Engineer: The target is a DNA-packaging protein from Bacillota, possibly just one domain of it.

Target sequence: MALIDDVKLALRISHTAIDSDIQDVIDACLMDLKSSGIVIPDEKKEEYALVKQAVKTYCKANLGLENTESEKYQRSYDLLKQHMSLIAEFRGDSVV

Starting binder: SDYVERFRRAPEEERRAVLREIIEELEREMESSEALIILARIVDDNPDYDDDRVDAVFEIEEAEASQ

Here is the predicted structure of the unmutated complex.
């Protein structure tokens, strides 16, 4: 299942009208993770679930759906990112 | 892994209470990074609990910071 499908499920979006906007925000999230030194693990790994949660949280903060919660979601994303940077699988040195 | 199944077996109206119990156990028994991965797996299939997950991230961080 692609990340956009996971994001749309979390946001309860069943149409395709803003898919391009959602994908742009997903791409921005992934770039922000990478610029913070995080290497995205294979999607089969258990820790990939944390990437999915970070992306969902980032999208809630940045899609402009309801601004009263966006600071909370941004703060949660920042905390998730901090924890991800401490996990060896996200540093890229755990490959065989 | 037992945590994911425990949450899935709970009746709908009990799931928030069970999730609360799981979060408290995760905070006691393992490091924050491991706890967050398990929490993410629990809510991955359950979008009704995304806000519960968001709040739990703050709780886990605050518990760690108070030590």
């Amino acid at each position: 299942m692609a990340l956009i499908d996971d994001v749309k499920l979390a946001l309860r979006i069943s149409h395709t009208a803003i898919d391009s906007d959602i994908q742009d925000v997903i791409d921005a999230c992934l770039m922000d993770l990478k610029s913070s030194g995080i290497v995205i693990p294979d999607e089969k790994k258990e820790e990939y679930a944390l990437v999915k949660q970070a992306v969902k949280t980032y999208c809630k903060a940045n899609l402009g759906l309801e601004n009263t919660e966006s600071e909370k979601y941004q703060r949660s994303y920042d905390l998730l990112k901090q924890h991800m940077s401490l996990i060896a699988e996200f540093r890229g040195d755990s490959v065989v | 892994s037992d945590y994911v199944e425990r949450f899935r077996r709970a009746p709908e109206e009990e799931r928030r209470a069970v999730l609360r119990e799981i979060i408290e156990e995760l905070e006691r028994e393992m490091e924050s990074s491991e706890a967050l991965i398990i929490l993410a797996r629990i809510v991955d299939d359950n979008p009704d609990y995304d806000d519960d997950r968001v709040d739990a991230v703050f709780e886990i961080e605050e518990a760690e910071a108070s030590q």

Analyst: All structures and binding effects here are predictions, not measurements.

Engineer: The first trial swaps the binder's aspartate 48 to tyrosine, in a loop, and glutamate 64 to tyrosine, in helix 4.

Analyst: Predicted affinity decreases. Tyr48 trades a salt bridge with target Arg12 for packing on Leu9, and Tyr64 meets target His83. The pose shifts, breaking salt bridges to target Lys60, so the added packing apparently cannot compensate.

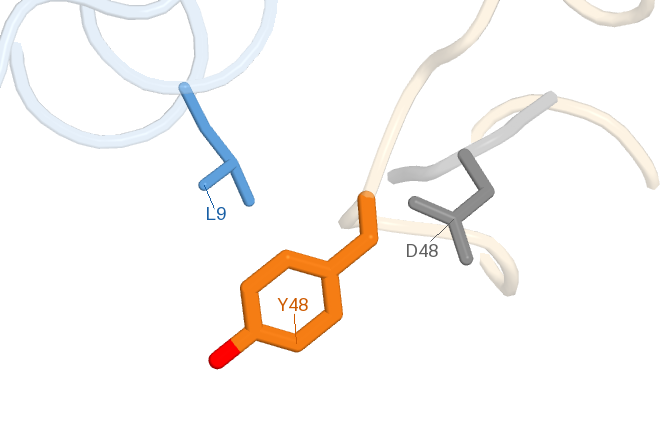
Aspartate 48 to tyrosine near target Leu9, old binder overlaid on the new pose, with the old side chain gray, the new orange and target residues blue. Only one of the repeated predictions is pictured each time, with dashes for its possible hydrogen bonds; the description keeps to bonds found in a majority of the models.

Engineer: What about glutamate 31 to proline and aspartate 44 to serine, both in loops?

Analyst: The modelled interface deteriorates sharply, leaving no reliable pose. Glu31 had no lasting target contact, while Asp44 paired with target Lys52. Lost charge or proline's rigidity could be responsible.

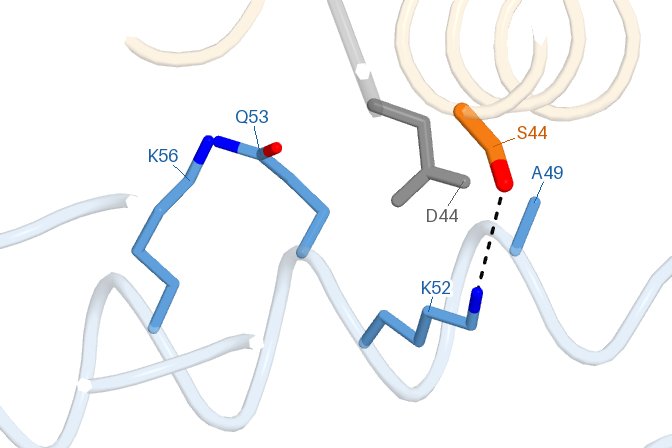
Aspartate 44 to serine beside target Ala49, Lys52, Gln53 and Lys56.

Engineer: Next come alanine 40 to tyrosine and valine 43 to leucine in helix 3, with aspartate 51 to proline in helix 4.

Analyst: Predicted affinity is far lower, and the binder's placement is uncertain. Ala40 nestled against target Ala49, Leu50 and Gln53, where tyrosine may not fit. Proline could distort helix 4 and cannot replace Asp51's bonds to target Lys60 and Tyr73.

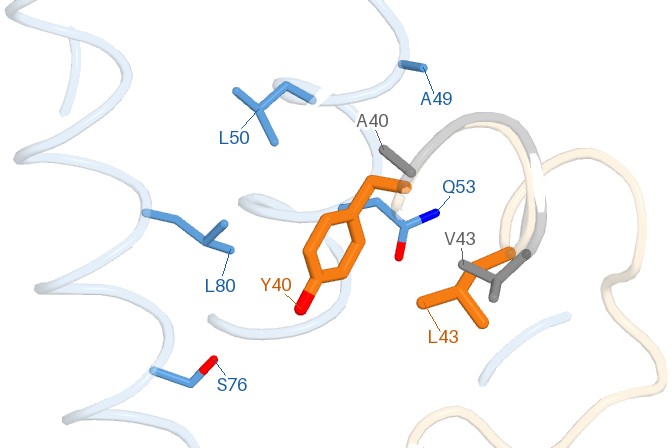
Alanine 40 to tyrosine and valine 43 to leucine, overlaid on the earlier pose, near target Ala49, Leu50 and Gln53.

Engineer: And alanine 40 to leucine, aspartate 44 to asparagine and aspartate 48 to glutamate?

Analyst: Again the modelled interface deteriorates greatly, without a dependable pose. Crowding at 40 or losing the charge facing target Lys52 is plausible, but neither is isolated.

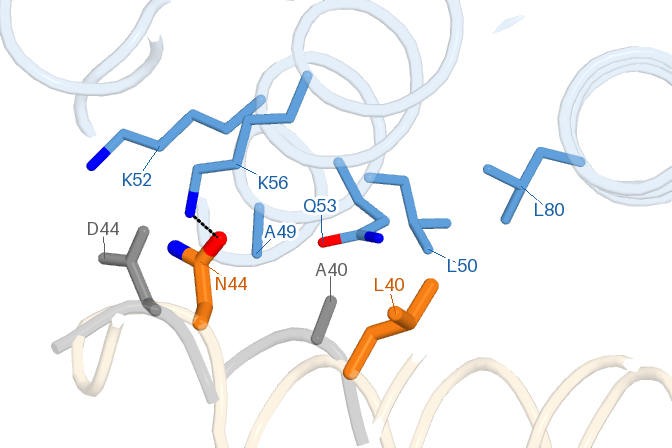
Alanine 40 to leucine and aspartate 44 to asparagine near target Ala49, Leu50 and Lys52.

Engineer: In helix 4, take aspartate 50 to glutamate, arginine 53 to phenylalanine and phenylalanine 58 to leucine.

Analyst: Predicted affinity increases greatly, making this the reference. Arg53 hydrogen-bonded to target Gln53 and Thr57; Phe53 instead packs against Gln53 and Leu80, plausibly burying a greasy patch. Glu50 switches its salt bridge from target Lys60 to Lys56, and Leu58 loses touch with target Leu79.

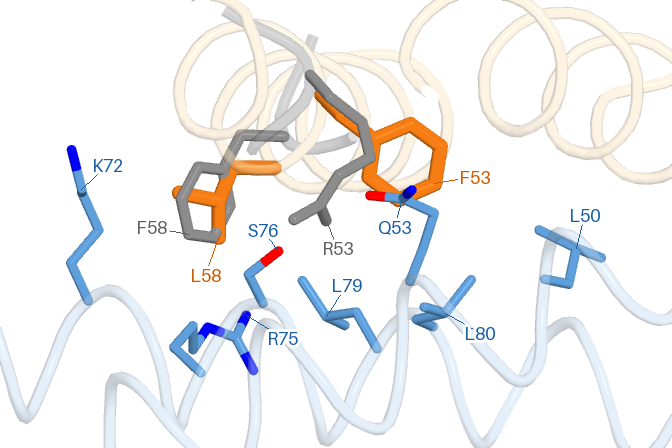
Phenylalanine 58 to leucine and arginine 53 to phenylalanine near target Gln53, Leu79 and Leu80.

Engineer: Then isoleucine 37 to leucine in helix 3, and glutamate 50 back to aspartate?

Analyst: The modelled interface improves, and both swaps enter the reference. Leu37 leaves target Glu46, keeps Glu47 and Leu50, and reaches hydrophobic Ile87 and Phe90. Asp50 retains the bridge to target Lys56 and hydrogen-bonds to Gln53. Either could help.

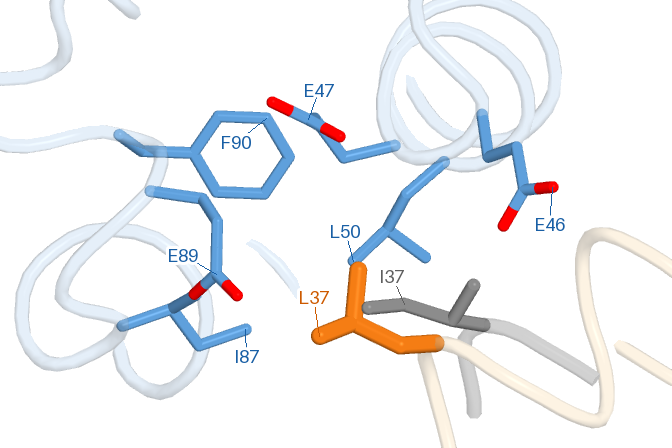
Isoleucine 37 to leucine among target Glu47, Leu50, Ile87 and Phe90.

Engineer: How about alanine 40 to leucine with aspartate 55 to glutamine, in helix 4?

Analyst: Predicted affinity is much lower. Leu40 gains no partners, while Leu37 loses target Glu47 and Phe90, suggesting that bulk pushes helix 3 away. Neutral Gln55 also forfeits the salt bridge to target Lys72.

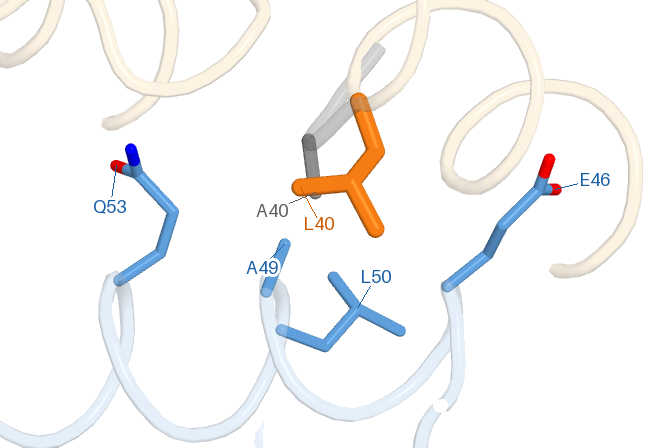
Alanine 40 to leucine against target Ala49 and Leu50.

Engineer: Consider leucine 36 to glycine in helix 3, aspartate 45 to valine in the loop, and aspartate 50 to asparagine.

Analyst: The modelled interface deteriorates badly. Gly36 gives up packing on target His83 and may loosen the helix. Bridges from 45 and 50 to target Lys52 and Lys56 vanish, though Asn50 hydrogen-bonds to Lys60.

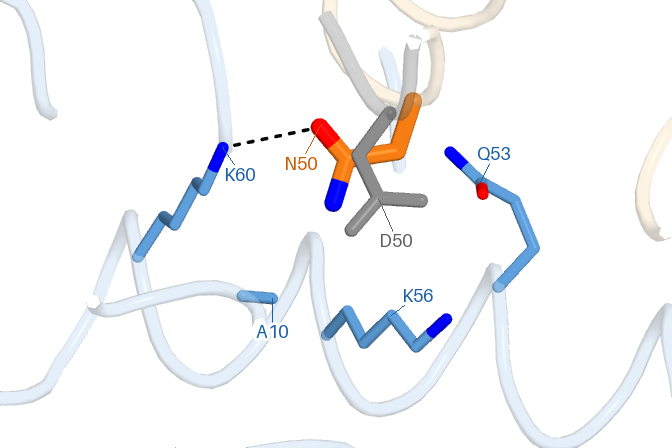
Aspartate 50 to asparagine near target Gln53, Lys56 and Lys60.

Engineer: Leucine 37 to proline and phenylalanine 53 to isoleucine?

Analyst: Predicted affinity decreases. Pro37, a poor helix former, loses target Glu47 and Phe90. Ile53 keeps target Gln53 but misses Leu50 and Leu80, probably lacking the ring's reach.

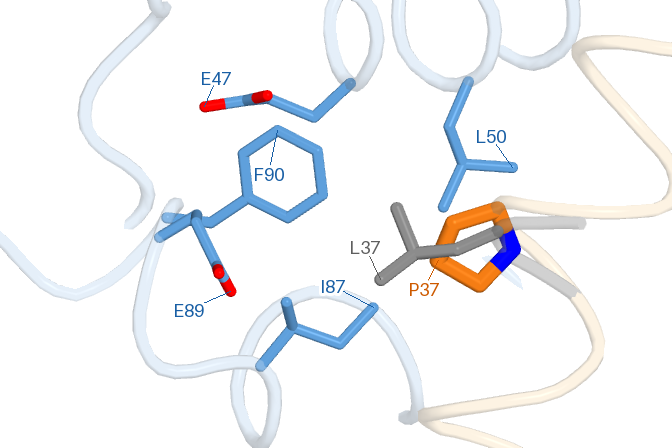
Leucine 37 to proline near target Leu50, Ile87 and Phe90.

Engineer: Along helix 4, take valine 54 to tyrosine, valine 57 to threonine and glutamate 61 to leucine.

Analyst: There is a large decrease in predicted affinity. Tyr54 reaches target Lys60 but loses the backbone hydrogen bond to Ser76. Polar Thr57 drops target Ser76 and Leu79. Leu61 adds target His83, apparently too little to compensate.

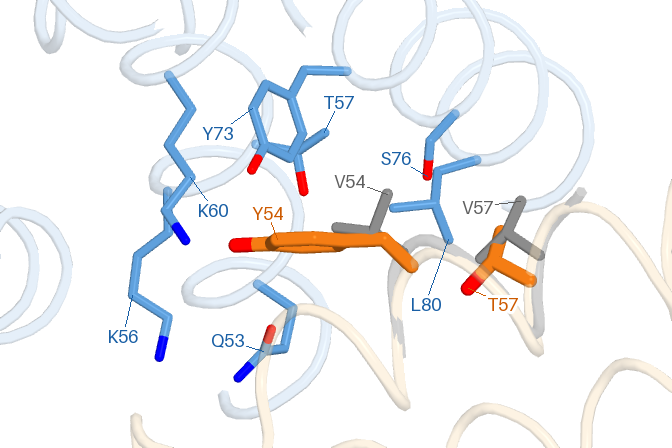
Valine 54 to tyrosine and valine 57 to threonine near target Tyr73, Ser76 and Leu80.

Engineer: What of serine 33 to histidine in helix 3, leucine 37 to lysine and valine 54 to leucine?

Analyst: The modelled interface deteriorates. His33 adds packing on target His83 and Leu86. Lys37 pairs with target Glu89 but abandons Leu50 and Phe90, perhaps a poor exchange. Leu54 also loses the bond to target Ser76.

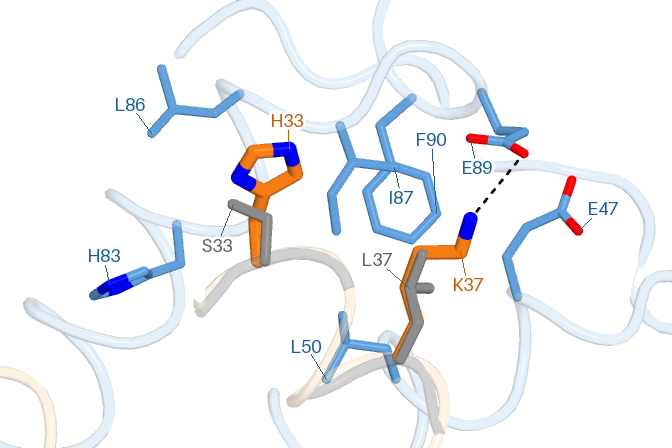
Leucine 37 to lysine and serine 33 to histidine near target His83, Ile87 and Glu89.

Engineer: Now aspartate 44 to glycine and proline 47 to lysine in the loop, plus glutamate 61 to valine.

Analyst: Predicted affinity is lower. Gly44 exchanges the bridge to target Lys52 for backbone bonds to Gln53 and Lys56. Lys47 keeps target Leu9 but brings positive charge beside Arg12, which may repel it. Val61 adds target His83.

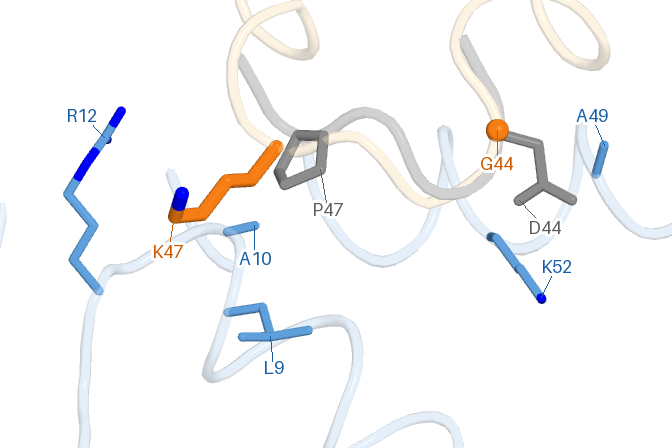
Proline 47 to lysine and aspartate 44 to glycine near target Leu9, Arg12 and Lys52.

Engineer: Serine 32 to alanine in helix 3, with glutamate 61 to asparagine and serine 66 to alanine in helix 4?

Analyst: Predicted affinity is essentially unchanged, so the reference stays. Position 32 still only grazes target His83, and 66 stays clear. Asn61 packs on target Leu79 as glutamate did, suggesting that charge is dispensable there.

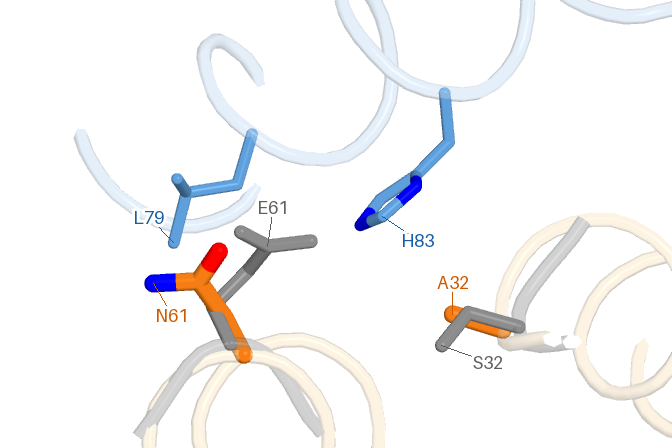
Glutamate 61 to asparagine and serine 32 to alanine near target Leu79 and His83.

Engineer: And leucine 37 to valine, aspartate 48 to tryptophan and glutamate 64 to tyrosine?

Analyst: The modelled interface deteriorates. Shorter Val37 misses target Ile87 and Phe90, and Trp48 merely brushes target Arg12, losing the salt bridge. Tyr64 finds no steady partner.

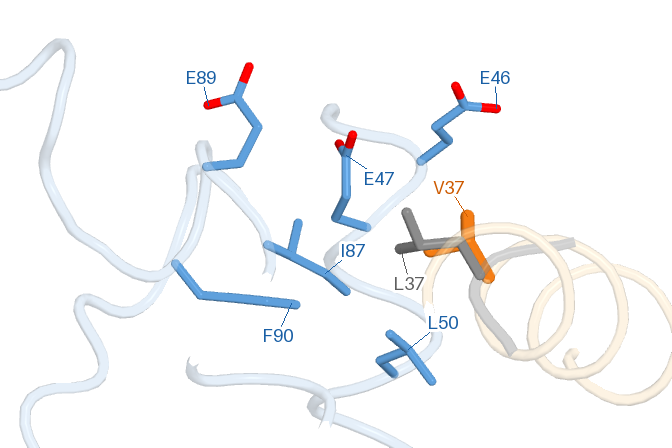
Leucine 37 to valine near target Leu50, Ile87 and Phe90.

Engineer: Take leucine 36 to isoleucine, asparagine 46 to aspartate in the loop, and glutamate 61 to glutamine.

Analyst: Predicted affinity holds about level, leaving the reference in place. Ile36 keeps target His83 and adds Leu50, perhaps offset by Leu37 losing Phe90. Asp46 stays off the target, and Gln61 preserves packing on target Leu79.

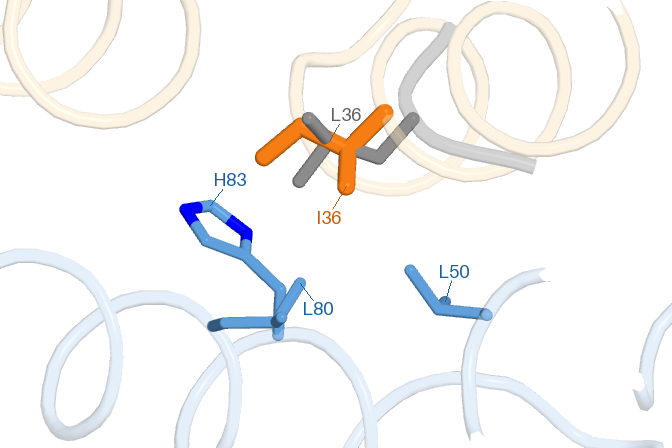
Leucine 36 to isoleucine near target Leu50, Leu80 and His83.

Engineer: What follows from aspartate 44 to phenylalanine, valine 54 to arginine and glutamate 61 to arginine?

Analyst: Predicted affinity decreases, and the binder docks differently. Phe44 leaves target Lys52 for a patch around Lys56, Lys60 and Tyr73. Arg54 moves from target Tyr73 to Leu79, and Arg61 to His83 and Leu86. The added positive charge may suit this lysine-rich face poorly.

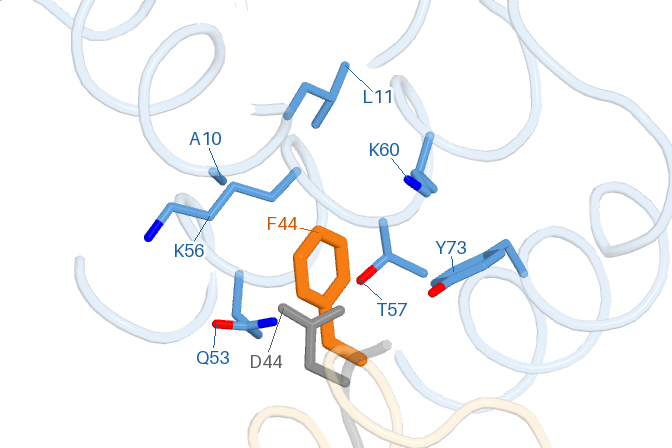
Aspartate 44 to phenylalanine, old binder overlaid on the new pose, near target Lys56, Lys60 and Tyr73.

Engineer: How about glutamate 27 to isoleucine in helix 2, serine 32 to alanine and leucine 58 back to phenylalanine?

Analyst: The modelled interface improves, and this becomes the reference. Phe58 regains target Leu79 while keeping Lys72, Arg75 and Ser76, and Leu36 picks up target Leu50 and Leu80. Ile27 and Ala32 add no contacts, so the ring is a likely but unproven contributor.

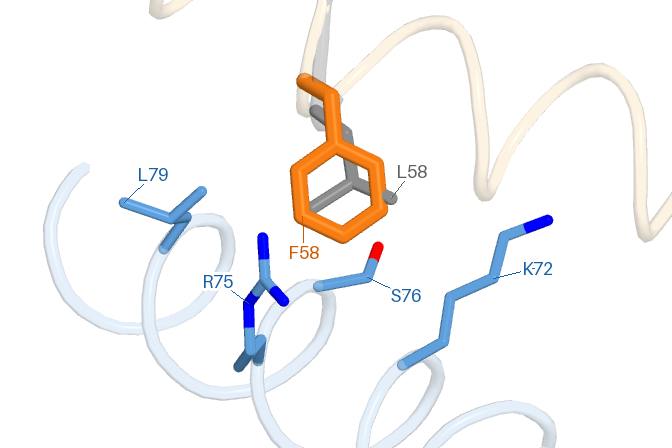
Leucine 58 to phenylalanine against target Lys72, Arg75, Ser76 and Leu79.

Engineer: Which design is best overall?

Analyst: That last one, with much higher predicted affinity than the start and a confidently modelled interface. It carries Ile27, Ala32, Leu37 and Phe53.

Final binder: SDYVERFRRAPEEERRAVLREIIEELIREMEASEALLILARIVDDNPDYDDDFVDAVFEIEEAEASQ

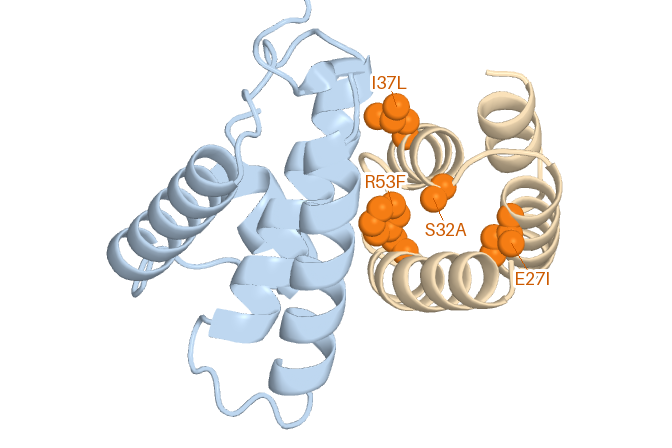
The final complex, target pale blue and binder pale orange, with side chains that differ from the start as orange spheres.

Engineer: What does this target want from a binder?

Analyst: The predictions favor hydrophobic packing flanked by acids, though every trial combined swaps, so individual roles are inferred. Binder Leu36, Leu37, Phe53, Val57 and Phe58 cover target Leu50, Leu79, Leu80 and Ile87. Small Ala40 suits target Ala49 and Leu50, and compact Val54 suits Tyr73. Binder aspartates 44 and 45 meet target Lys52, while 48, 50, 51 and 55 meet Arg12, Lys56, Lys60 and Lys72 respectively. Position 61 tolerates neutral amides.

The predictions disfavor bulk at 40 or 54, shorter or charged side chains at 37, proline or glycine within the contacting helices, and giving up those acids.